User: How does this minibinder sit on its target, a zinc finger CGNR domain-containing protein from Mumia?

Target: MHALTPDDVARLVNEWGTRARAEAGEDADPYPEPGSVGLPDGTEVDVLVRTADRLQTVFAASTPEQRIRRLDGLIAEAGLSVHLHGDDAGRAREEWEPASPADAVLVAALHTLTDVVVARGAAVLGVCEGVECVDVWIDGPRGRPRRYCCSQCGGRVRVAAHRRRNRLDER

Starting design: MLTEFQKEAIEDLLEFIENYDESKKEYIKNLSFAEKRHMRKELKIFSEYAGDEISEELYEEILELLK

Reply: All structures and binding changes here are computed, with no measurement to confirm them. On binder helix 1, F5 rests against target V131, R156 and A160. Binder E8 and D12, together with E42 on helix 3, form salt bridges to R156.

Helix 3 also offers positive charges to the target's acids: R37 pairs with E26 and D135, R40 with E15, K41 with D135, and K44 with D29. This design is our first baseline, and any design predicted to bind better replaces it.

User: What does F5Y/A9I/R37M/R40L do?

Reply: Predicted affinity falls sharply, and no reliable pose emerges. Methionine and leucine cannot keep the arginines' salt bridges to target E15, E26 and D135, a plausible cause, though the helix 1 substitutions may contribute.

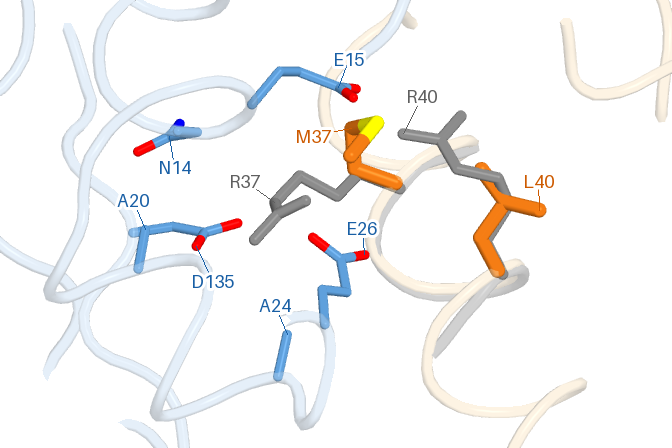
R37M and R40L overlaid on the baseline pose near target E15, E26 and D135, with old side chains gray, new ones orange and target residues blue. Here and below, any dashes link polar atoms that lie close in one sampled model; some don't hold up in repeat predictions, and the text doesn't count them.

User: And T3Y/E8Y/R40W/K41N?

Reply: This design is predicted to bind far worse, and its placement is uncertain. Binder loop residue T3 only grazes target E132, but the other three substitutions remove charges paired with target R156, E15 and D135, which probably matters more.

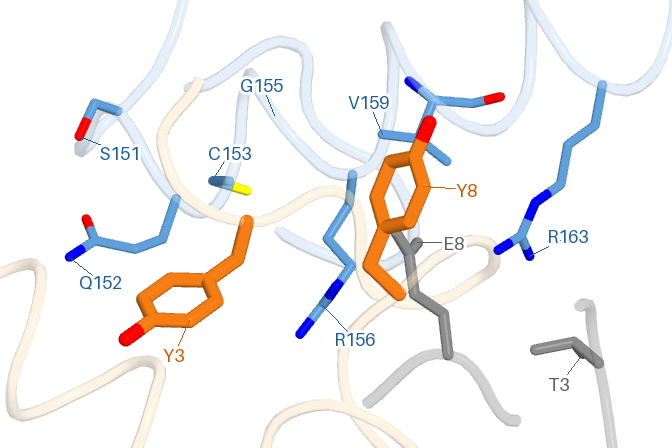
E8Y and T3Y overlaid on the baseline pose, with target R156, V159 and R163.

User: What about E42N alone?

Reply: Predicted affinity drops steeply. Neutral asparagine loses the salt bridge to target R156, and a new hydrogen bond from binder Y27 to target Q152 apparently cannot compensate.

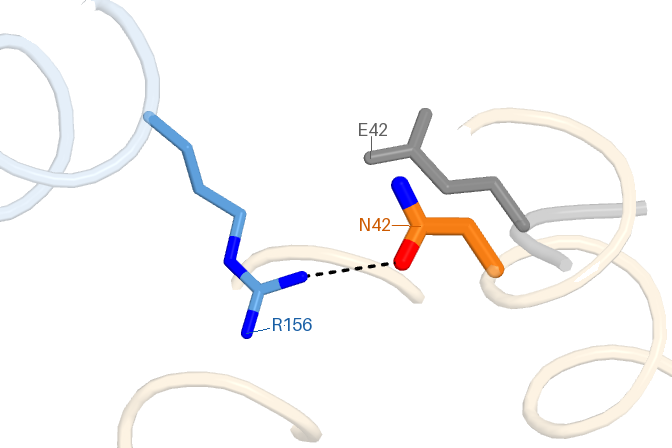
E42N beside target R156.

User: How does F33L/E35D/R37M/K44F fare?

Reply: Much worse in predicted binding, with no dependable pose. These helix 3 substitutions remove the ring lying against target R11 and E15, shorten the side chain touching Q152, and take away charges facing E26, D135 and D29. Their effects cannot be separated.

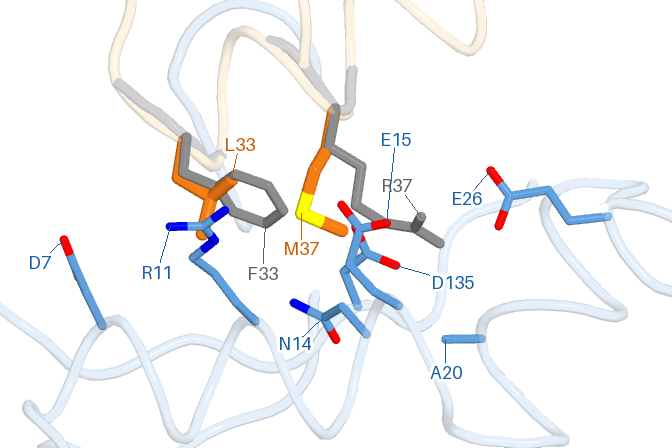
R37M and F33L overlaid on the baseline pose near target R11, E15, E26 and D135.

User: What happens with E42I?

Reply: Predicted affinity falls, though less than with asparagine. Isoleucine makes no lasting target contact, so both results suggest that the charge pairing with target R156 is valuable.

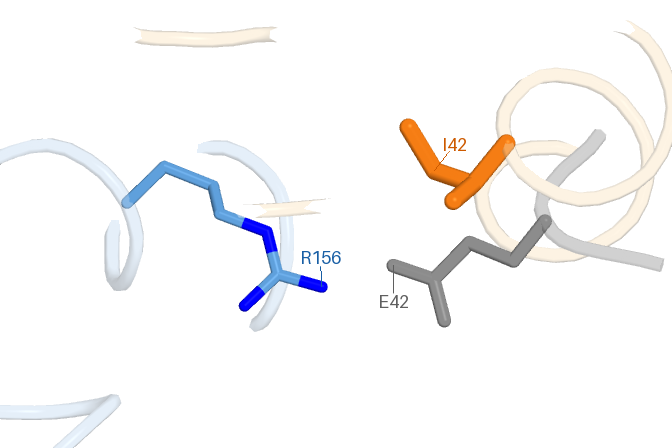
E42I beside target R156.

User: And H38W?

Reply: It is predicted to bind worse. On helix 3, histidine nestles against target C150, Q152 and C153. Tryptophan also reaches C133 and R156, but binder F5 loses touch with target A160. The larger ring may disturb the neighboring fit.

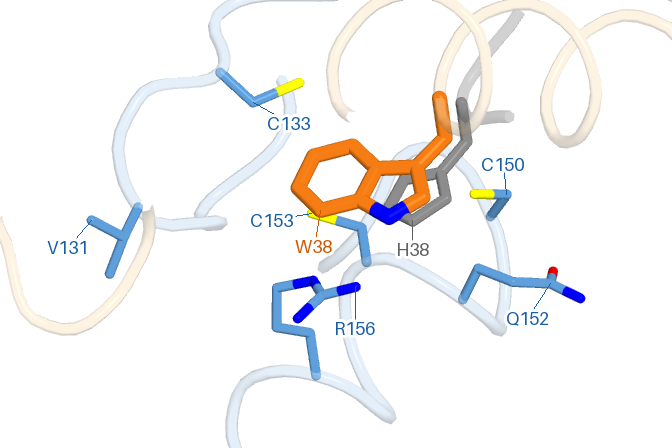
H38W among target C133, C150, Q152, C153 and R156.

User: What comes of F5W/E35N/R37K/E42D?

Reply: Predicted affinity declines. Binder W5, N35 and D42 gain hydrogen bonds to target E132, S151 and Q152, respectively, and D42 still pairs with R156. However, lysine at 37 lacks arginine's links to target A20 and E26, and binder D12 and K41 lose their salt bridges. Those losses may outweigh the gains.

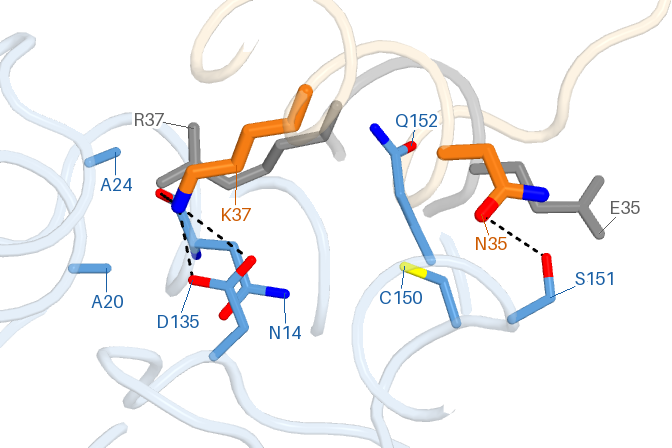
R37K and E35N with target N14, D135, C150 and S151.

User: What about E35Q?

Reply: Predicted binding is essentially unchanged, so E35 stays. Glutamine keeps the contact with target Q152, adds a hydrogen bond to it and touches C150, without evident benefit.

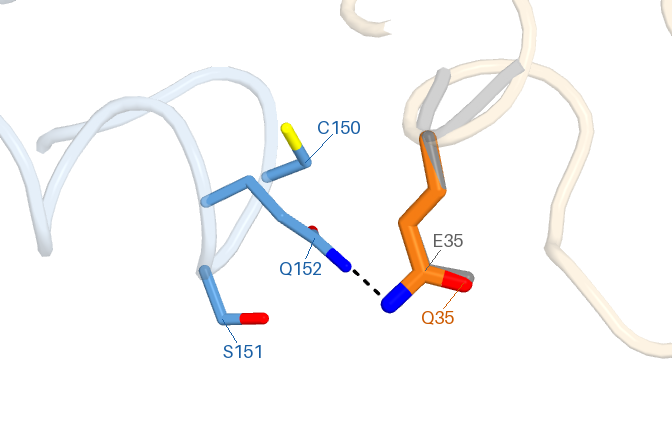
E35Q near target C150, S151 and Q152.

User: And E8D/A9K/F33L/R40K?

Reply: Predicted affinity falls a long way, leaving no trustworthy pose. Shorter side chains at binder 8 and 40 might miss target R156 and E15, and lysine at 9 might repel R156, but no single cause is isolated.

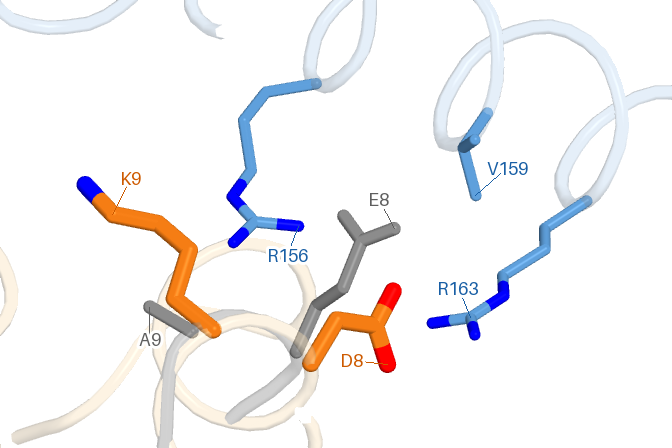
E8D and A9K overlaid on the baseline pose near target R156, V159 and R163.

User: What does F33Y do?

Reply: Predicted affinity rises, making this the baseline. The ring still lies against target R11 and E15, and its added hydroxyl hydrogen-bonds to E15, which also gains a salt bridge from binder R37. Adding polar links while preserving the packing likely explains the gain.

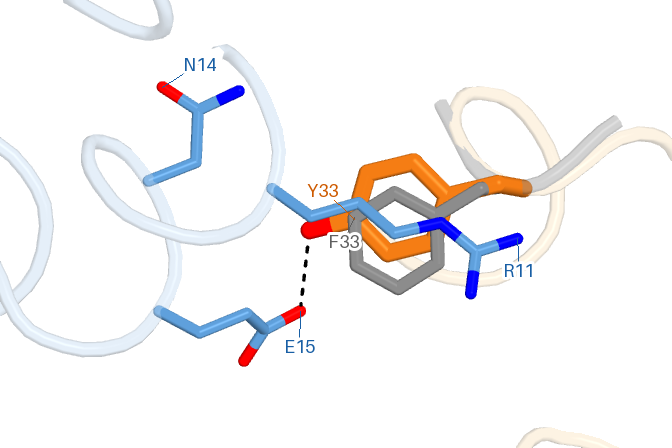
F33Y with target R11, N14 and E15.

User: How about A9E?

Reply: The design is predicted to bind far worse. Alanine on helix 1 only brushes target R156, whereas glutamate forms a salt bridge with it. But the binder shifts, its D12 and E42 lose R156, and its T3 loses a hydrogen bond to target E132. The extra acid seems to compete with the existing ones.

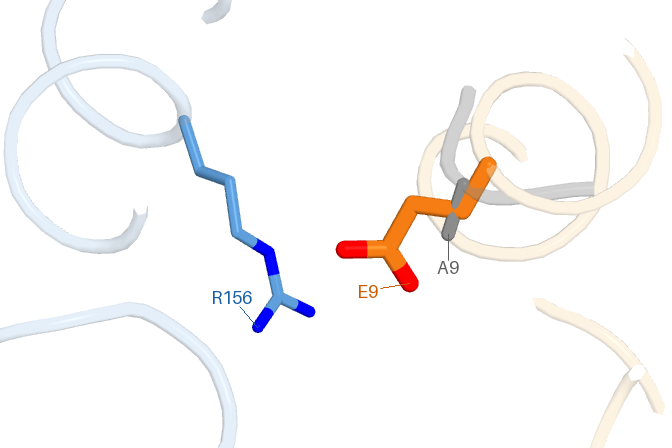
A9E beside target R156.

User: And D12R?

Reply: There is a large fall in predicted affinity. Reversing this helix 1 charge removes the salt bridge to target R156, and the new arginine, probably repelled, finds no stable partner on the target.

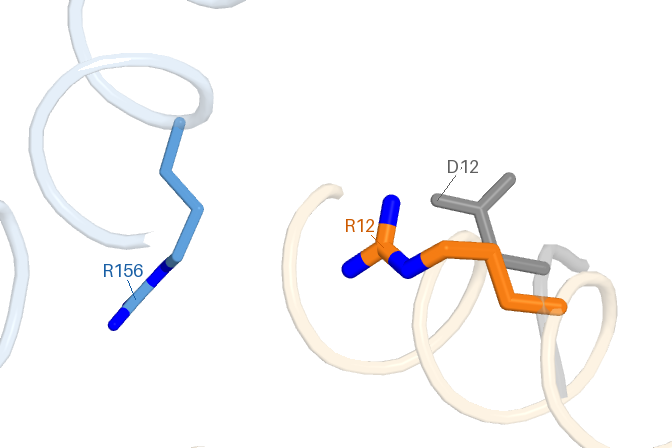
D12R beside target R156.

User: What happens with Q6R?

Reply: It is predicted to bind better, and joins F33Y in the baseline. Glutamine on helix 1 simply rests against target E132, while arginine forms a salt bridge with it. That appears to outweigh losing the hydrogen bond from binder T3 to the same glutamate.

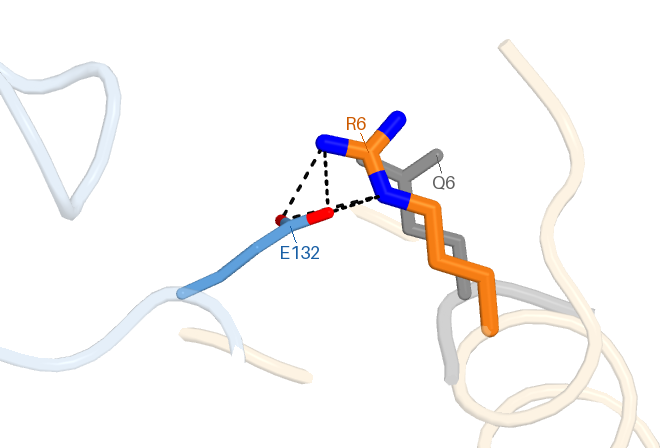
Q6R beside target E132.

User: What about F5R/I17L/Y33F/L63F?

Reply: Predicted affinity falls. Binder R5 hydrogen-bonds to the backbone of target V131 but gives up the ring's packing against E132, and Y33F removes the hydrogen bond to target E15. Either could matter. Binder positions 17 and 63 make no consistent target contact before or after.

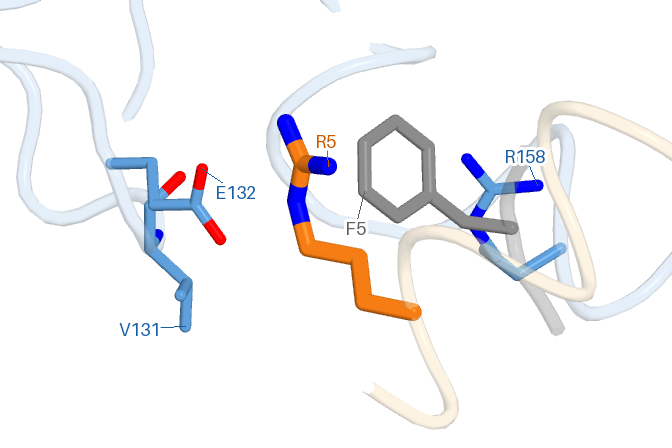
F5R near target V131, E132 and R158.

User: And D12N/Y27S/R40M/K41R?

Reply: Predicted binding is much weaker. Binder 12, 40 and 41 lose their salt bridges to target R156, E15 and D135, with R41 touching target C133 instead. Binder R37 and E42 also lose bridges, and Y27S removes a faint contact with target Q152. The charge network seems broadly disrupted.

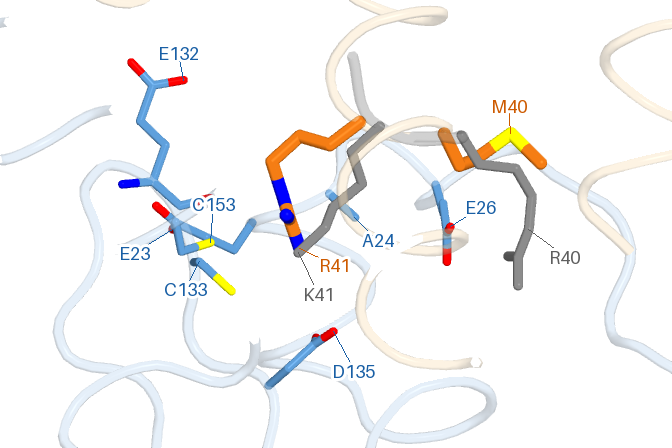
K41R and R40M with target A24, E26, C133 and D135.

User: How does F5Y/A9V/Y33W/L63Y fare?

Reply: Predicted affinity rises, and all four enter the baseline. Binder Y5 and V9 add packing against target R156 without adding charge. W33 trades target E15 for a hydrogen bond to D7 and a broad surface spanning D7, A10, R11 and N14. On helix 4, Y63 hydrogen-bonds to target E26 and D29, where leucine makes no lasting contact. The credit belongs to the combination.

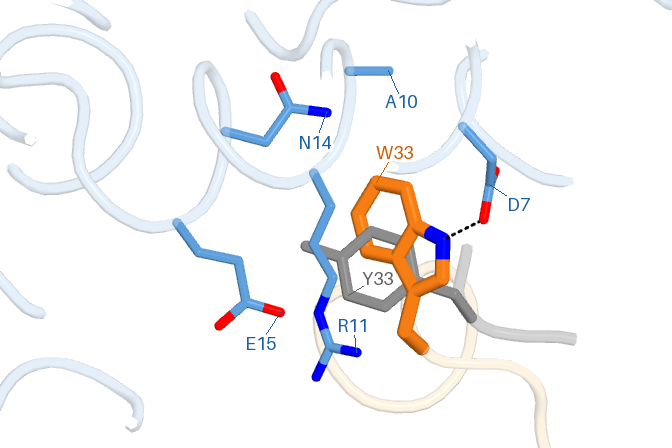
Y33W among target D7, A10, R11, N14 and E15.

User: What does Y63R do?

Reply: Predicted affinity holds about level, so Y63 stays. Arginine loses the hydrogen bonds to target E26 and D29, while binder K44 gains contact with E26. Those bonds may therefore be dispensable.

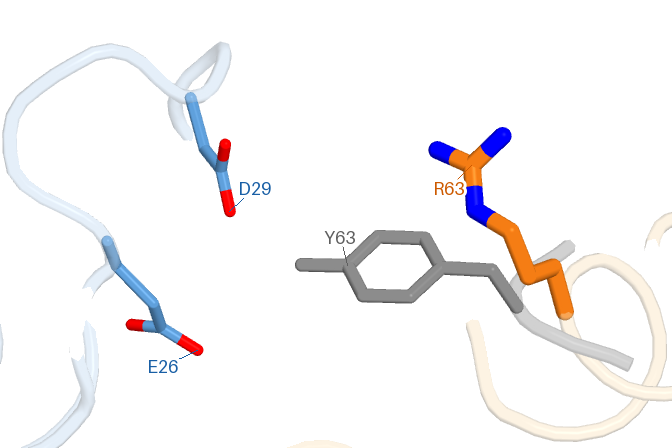
Y63R with target E26 and D29.

User: Which design is best overall, and what does this target want?

Reply: The best carries F5Y/Q6R/A9V/F33W/L63Y and is predicted to bind far better than the start, with a confidently modelled interface.

Final design: MLTEYRKEVIEDLLEFIENYDESKKEYIKNLSWAEKRHMRKELKIFSEYAGDEISEELYEEIYELLK

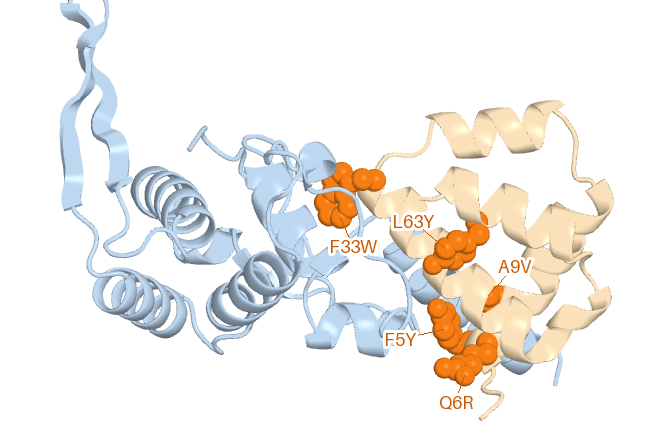
The final complex, with the target pale blue, the binder pale orange and side chains that differ from the start as orange spheres.

The predictions favor matched charges along binder helices 1 and 3. Single substitutions give the clearest support: acids at 12 and 42 facing target R156, and arginine at 6 facing target E132. Binder R37, R40, K41 and K44 pair with target E15, E26, D135 and D29, and binder E8 now pairs with target R163, though these positions change only in groups.

Around those charges, the predictions favor an aromatic ring that can donate a hydrogen bond at binder 33, a ring at 5, a small neutral residue at 9, and histidine over tryptophan at 38. Positions 35 and 63 look more tolerant. They disfavor neutralizing or reversing the acids at 12 and 42, crowding in another acid at 9, or stripping positive charges from helix 3. New contacts appear most useful when the salt bridges from 12 and 42 to target R156 survive.